Researcher: The target is a DUF3291 domain-containing protein, with this sequence: MEQDWHLAQINIGRLVAAKGDPRVQPFFDALDRINALAESSPGFVWRLKDDAGNATAITYSPDPLLIPNMSVWTDADSLFAFVYRSAHTPEMARRREYFDRFEGAYQALWWIPAGTFPTINDGLSRLWLLDRFGPCPQAFTFKARFLAPDGAGPPVDHRPDPWCIGRA

The starting design is a 64-residue minibinder: SLEEFKKELEQIKKNGNEKLIPELRSAKKWHKKNPEYLKRTKPPEEYEKIEARAKILSEFLAKR

Folding the sequences together gives this model.
């Protein structure tokens, strides 16, 4: 059965302070620009957002400083191009000022049927799977990228993750 | 810890995250078919922890 596949991506950051604090306000001020960059990028399909048009108010954890970001792309190269481009913006260059380190996987990629969209719980489950078992076709990173649609072969490991430089 | 992992698996069952079960089966199947990948790419300590969790997962899946 022939099936088109899209690539889902989730990343989690832990803010150093709550929304409203001057230490993190520049991150929040930049959200519209970063989201617009994603939405205008080739291969963009969808992103998780709340009523304000971003994901920062979505509650999924008892820790209010944990901020999700989740999106869907037509292919891995399109996602990587956006990630690379966004990492070179002034806003993302300063991300270490806004986010702490935390244990466990903070980014996961997985394939979904085209035209479907993940929930935040889907993404959290993929992070968990990646963290507990390492990369596999069901949850991976750019370091160990698996090909759609079946992911049966060994991964293609071609690229460092630009967002992981210095860990967010 | 392995004890936390066992609790996490029971939470998947208890909380109705049952659509994750097929994904867990597929991940386990892939790692069984490709056993050298994790051994080659992970530090030995991390590999051993993953292998221990995989054994617990196999027992969990056999009950379902």
């Amino acid at each position: 059965m022939e099936q088109d596949w899209h690539l889902a991506q989730i990343n989690i950051g832990r803010l150093v302070a709550a929304k409203g604090d001057p230490r993190v306000q520049p991150f929040f001020d930049a959200l519209d620009r970063i989201n617009a960059l994603a939405e205008s990028s080739p291969g963009f399909v969808w992103r998780l957002k709340d009523d304000a048009g971003n994901a920062t108010a979505i509650t999924y954890s008892p820790d209010p400083l944990l901020i999700p970001n989740m999106s869907v792309w037509t292919d891995a190269d399109s996602l990587f191009a956006f990630v690379y481009r966004s990492a070179h913006t002034p806003e993302m260059a300063r991300r270490r000022e806004y986010f702490d380190r935390f244990e466990g996987a903070y980014q996961a990629l997985w394939w979904i049927p085209a035209g479907t969209f993940p929930t935040i719980n889907d993404g959290l489950s993929r992070l968990w799977l990646l963290d507990r078992f390492g990369p596999c076709p069901q949850a991976f990173t750019f370091k160990a990228r698996f090909l759609a649609p079946d992911g049966a072969g060994p991964p293609v490991d071609h690229r460092p993750d630009p967002w992981c430089i210095g860990r967010a | 810890s392995l004890e936390e992992f066992k609790k996490e698996l029971e939470q998947i069952k208890k909380n109705g995250n049952e659509k994750l079960i097929p994904e867990l089966r597929s991940a386990k199947k892939w790692h069984k078919k490709n056993p050298e990948y994790l051994k080659r790419t992970k530090p030995p300590e991390e590999y051993e922890k993953i292998e221990a969790r995989a054994k617990i997962l196999s027992e969990f899946l056999a009950k379902r």

Modeller: All structures and binding effects here are computed predictions, with no experimental measurements behind them.

Researcher: Before I put the binder edit L57D on the order sheet, does it hurt binding?

Modeller: Yes, predicted binding suffers badly. L57, in the binder's fourth helix, rests against the target's F133, and with aspartate there the binder cannot be placed reliably. Swapping a greasy side chain for a short, charged one beside an aromatic ring probably removes packing and makes shedding water costly.

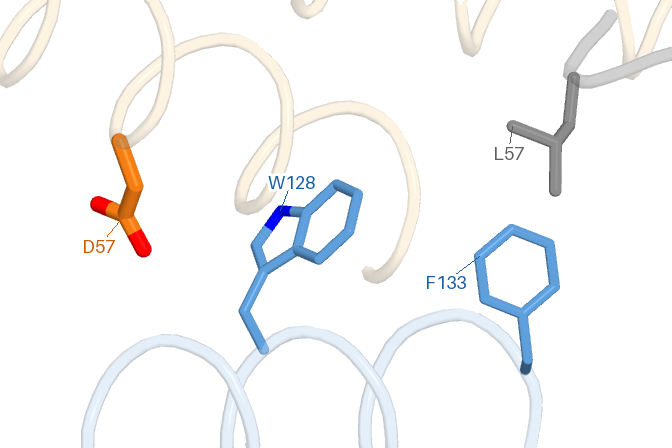
L57D, laid onto the earlier design's pose near target W128 and F133, with the old side chain gray, the new one orange and target residues blue. Here and below, any dashes link polar atoms that lie close in one sampled model; some don't hold up in repeat predictions, and the text doesn't count them.

Researcher: Might the A27V variant be expected to bind more poorly?

Modeller: No, it is predicted to bind better, and becomes the best design so far. In helix 2, alanine touches target C136 and makes a backbone hydrogen bond to Q138. Valine loses that bond but lies against target F133, C136 and Q138, so its extra methyl groups plausibly fill spare room. Other contacts rearrange too: binder L20 gains target L129, for example, while binder L9 eases away from target W128.

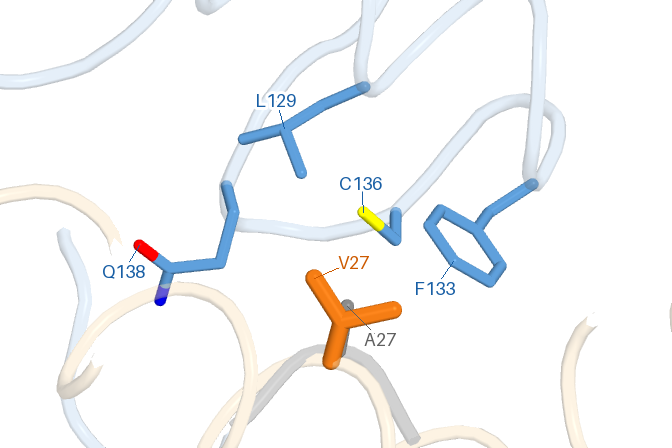
A27V with target L129, F133, C136 and Q138.

Researcher: Classify the effect of E23Y on affinity: enhancing, neutral, or detrimental?

Modeller: Strongly detrimental, by prediction. E23, in binder helix 2, forms a salt bridge with the target's R126. Tyrosine hydrogen-bonds to that arginine and reaches target L129, but carries no charge. The added contact apparently cannot replace the charge pairing.

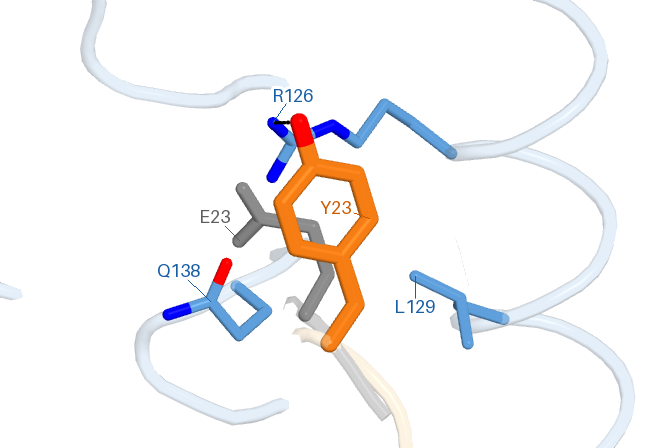
E23Y with target R126, L129 and Q138.

Researcher: Is E8W worth synthesizing if my goal is tighter binding?

Modeller: No, it is expected to bind far worse. In helix 1, the binder's glutamate hydrogen-bonds to target W128 and pairs with target R132. Tryptophan still touches W128 but makes neither polar link. Binder F5, I12 and K19 also lose their respective contacts with target R132, W128 and D122, suggesting that the bulky ring unsettles its surroundings.

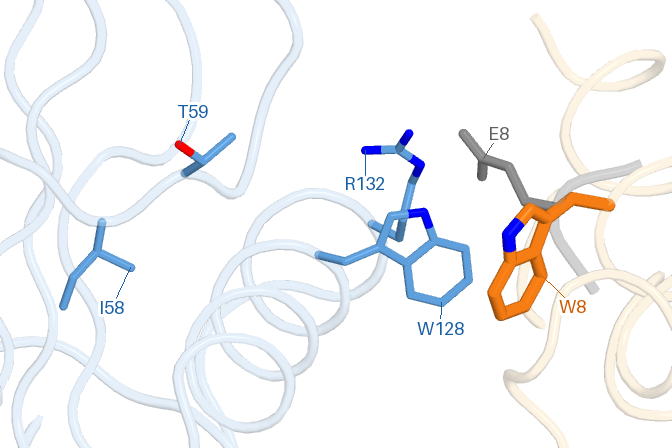
E8W with target I58, T59, W128 and R132.

Researcher: Before I order L57E, does it hurt binding?

Modeller: Yes, modelled binding drops sharply. The binder shifts position, and the glutamate meets target Y60 and L124 in place of leucine's partner, F133. Binder L24 also parts from target L129. As with aspartate, a negative charge seems poorly suited to this hydrophobic spot, even on a longer side chain.

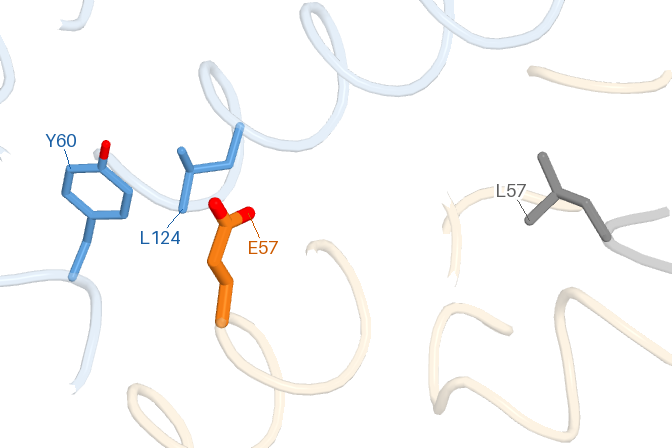
L57E with target Y60 and L124, the old binder laid onto the new pose.

Researcher: Might A54I be expected to weaken binding?

Modeller: No, the prediction is tighter binding, so it joins A27V in the best design so far. The alanine in helix 4 only grazes target F133, whereas isoleucine sits against the ring, probably filling a gap with nonpolar surface. Meanwhile, binder Y37 gains contact with target F146, and binder H31 stops leaning on target F133.

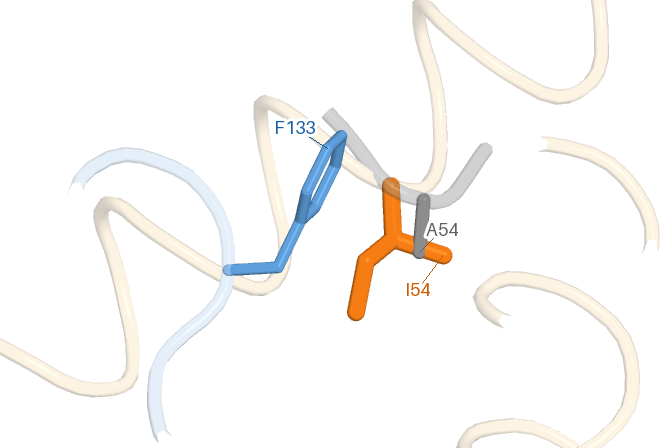
A54I with target F133.

Researcher: How would you classify Y37I: enhancing, neutral, or detrimental?

Modeller: Detrimental, according to the predictions. Y37, in binder helix 3, lies against target F146. Isoleucine touches target P154 instead, and binder L20 loses contact with target W128. A long aromatic side chain may fit this target loop better than a short, branched one.

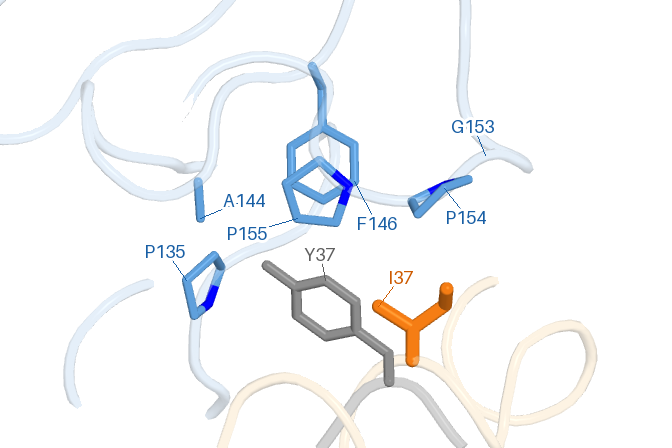
Y37I with nearby target residues, including P135, F146 and P154.

Researcher: Is L57F worth making for tighter binding?

Modeller: No, its predicted binding is worse. Leucine's contact with target F133 disappears, and phenylalanine finds no lasting partner on the target. Taken with the two acidic replacements, this suggests that the position needs leucine's size and shape as well as its hydrophobicity.

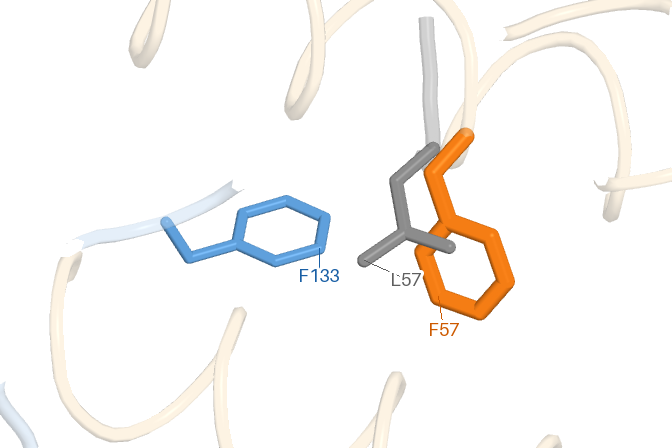
L57F with target F133.

Researcher: Before W30I goes on the order sheet, does it hurt binding?

Modeller: Yes, computed binding suffers greatly. The tryptophan in helix 2 spans target C136, P137 and F146, while isoleucine reaches only P137. Binder V27 also loses target C136, and binder Y37 loses target F146. The broad ring seems to cover this loop surface in a way that the smaller side chain cannot.

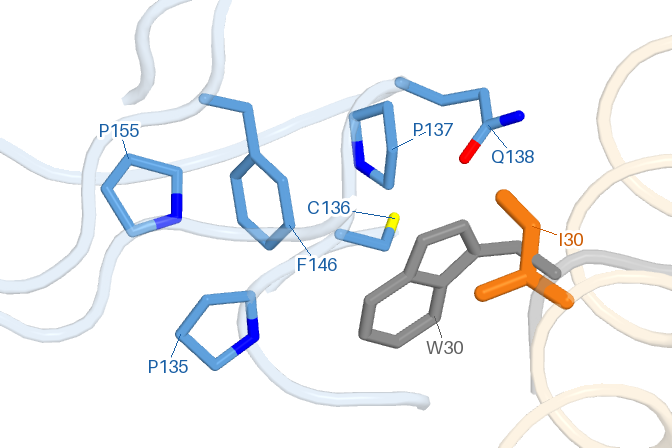
W30I with nearby target residues, including C136, P137 and F146.

Researcher: Might the S26G variant bind more poorly?

Modeller: No, similar binding is expected. Serine in helix 2 touches target Q138, which glycine hardly reaches. Binder E23 picks up contact with that glutamine, while binder V27 loses target C136. The serine side chain appears dispensable, but the edit is not carried forward.

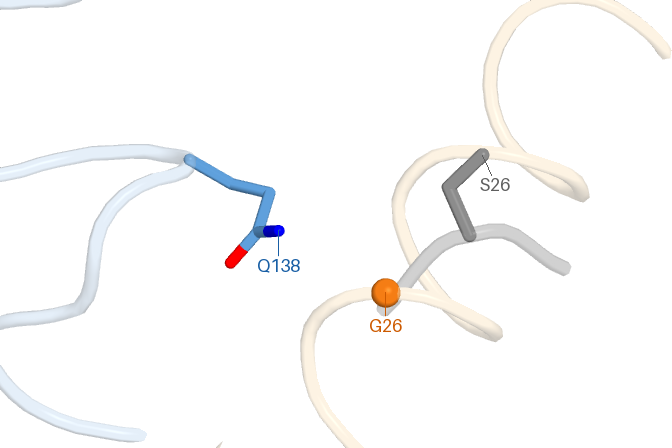
S26G with target Q138.

Researcher: Is K42Y enhancing, neutral, or detrimental?

Modeller: Neutral, as modelled. This lysine sits in a binder loop and just brushes target P135. Tyrosine likewise only skims target G134 and P135, so its ring probably buries too little surface to matter.

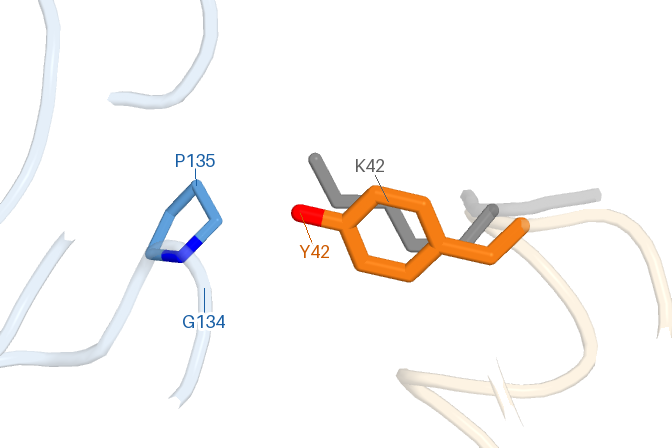
K42Y with target G134 and P135.

Researcher: Would K33R be worth synthesizing for higher affinity?

Modeller: Probably not; predicted binding looks unchanged. Neither lysine nor arginine at this helix 2 position keeps a consistent contact with the target, and the swap preserves the positive charge.

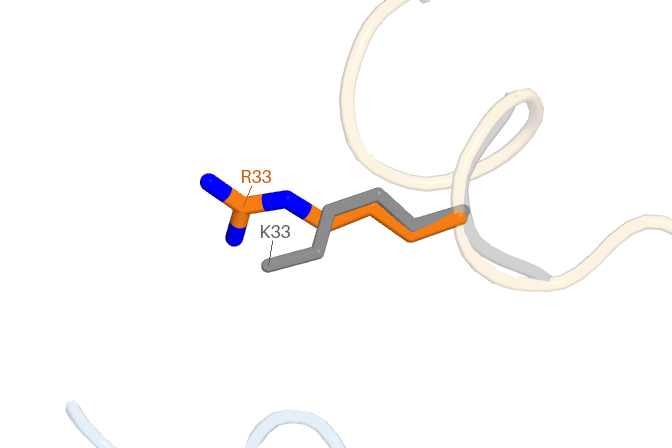
K33R, with no target residue close enough to be drawn.

Researcher: Before I order S26T, does it harm binding?

Modeller: No, it is predicted to be essentially neutral, and serine stays. Threonine touches target Q138 as serine does, and binder E23 gains a hydrogen bond to that glutamine. Binder Y37 loses target F146 with no evident net cost, so losing that contact may not fully explain the Y37I result.

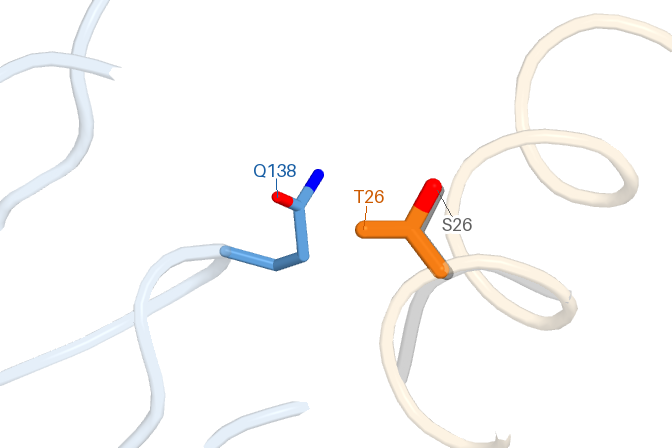
S26T with target Q138.

Researcher: Should I expect poorer binding from L38I?

Modeller: No, computed binding is about the same. The leucine in helix 3 makes only glancing contact with target F133, and isoleucine has no persistent target partner. There seems to be little here to lose.

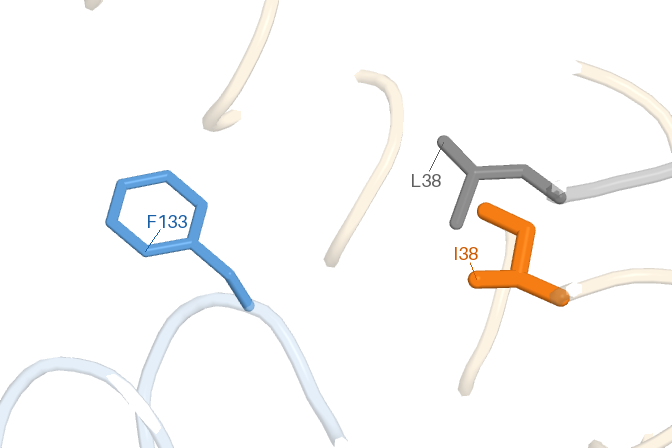
L38I with target F133.

Researcher: Classify E8R for me: enhancing, neutral, or detrimental?

Modeller: Neutral, by prediction. Arginine stays against target W128 but gives up glutamate's hydrogen bond to it and the salt bridge with target R132. Binder R53 also sits close to the like charge of target R132. Since E8W loses the same polar links and fares far worse, its penalty more likely comes from the rigid ring and the disturbed neighbours. Flexible arginine may be easier to accommodate.

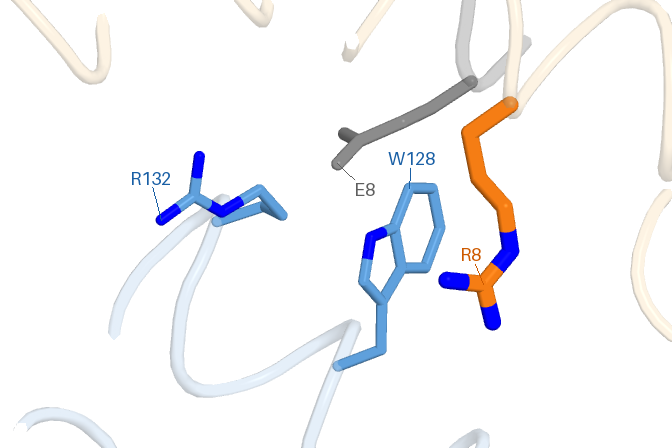
E8R with target W128 and R132.

Researcher: Is L9Y worth synthesizing if I want tighter binding?

Modeller: No, it is expected to bind worse. Both leucine and tyrosine in helix 1 scarcely reach target W128, so direct contact does not explain the result. Elsewhere, binder N15, N17 and R53 gain hydrogen bonds, while binder F5, K19 and L20 lose their respective contacts with target R132, D122 and L129. That wider rearrangement may be an unfavorable trade.

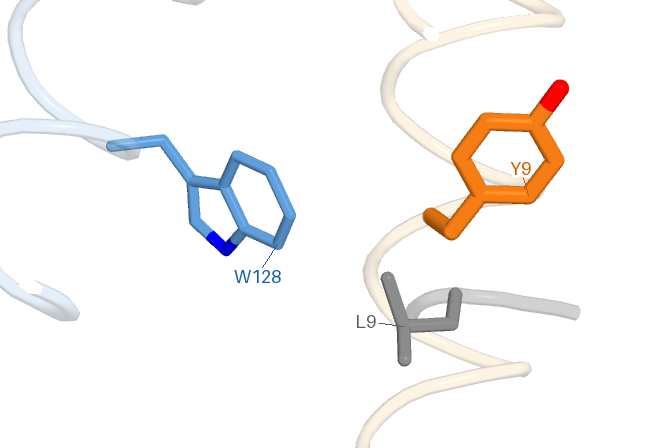
L9Y with target W128.

Researcher: Before I put K19E on the order sheet, does it hurt binding?

Modeller: No, predicted binding is essentially unchanged, and lysine is retained. In helix 2, it forms a salt bridge with target D122, whereas glutamate puts two negative charges close together. The contacts do not explain this tolerance, though surrounding water might screen the charges.

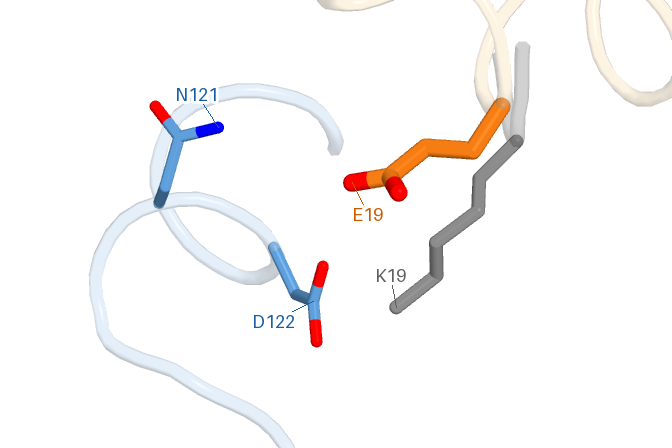
K19E with target N121 and D122.

Researcher: Which design is best overall?

Modeller: The one carrying A27V and A54I, which has a confidently modelled interface and is predicted to bind better than the start: SLEEFKKELEQIKKNGNEKLIPELRSVKKWHKKNPEYLKRTKPPEEYEKIEARIKILSEFLAKR

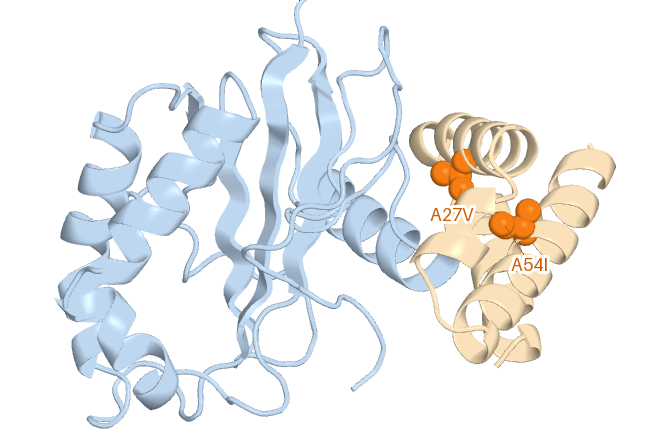
The whole final complex, with the target pale blue, the binder pale orange and the side chains changed by A27V and A54I as orange spheres.

Researcher: What does this target want from a binder?

Modeller: The predictions favor well-fitted nonpolar side chains around target F133. Both improvements replace a binder alanine with a branched residue that reaches this ring, giving V27 and I54 alongside binder F5, L24, I50 and L57. At binder position 57, leucine is favored over either acid or phenylalanine. Next to this patch, binder F5, I12, L20 and L24 cover target W128, though no edit tests them directly.

Against the target's loops, the predictions favor the binder's aromatic W30 and Y37 over isoleucine, especially at position 30. They also favor keeping binder E23 opposite target R126, while the salt bridges from binder E8 and K19 each tolerate charge reversal. They argue against tryptophan at binder position 8 and tyrosine at 9, and show little to gain from the edits tried at the peripheral positions 26, 33, 38 and 42.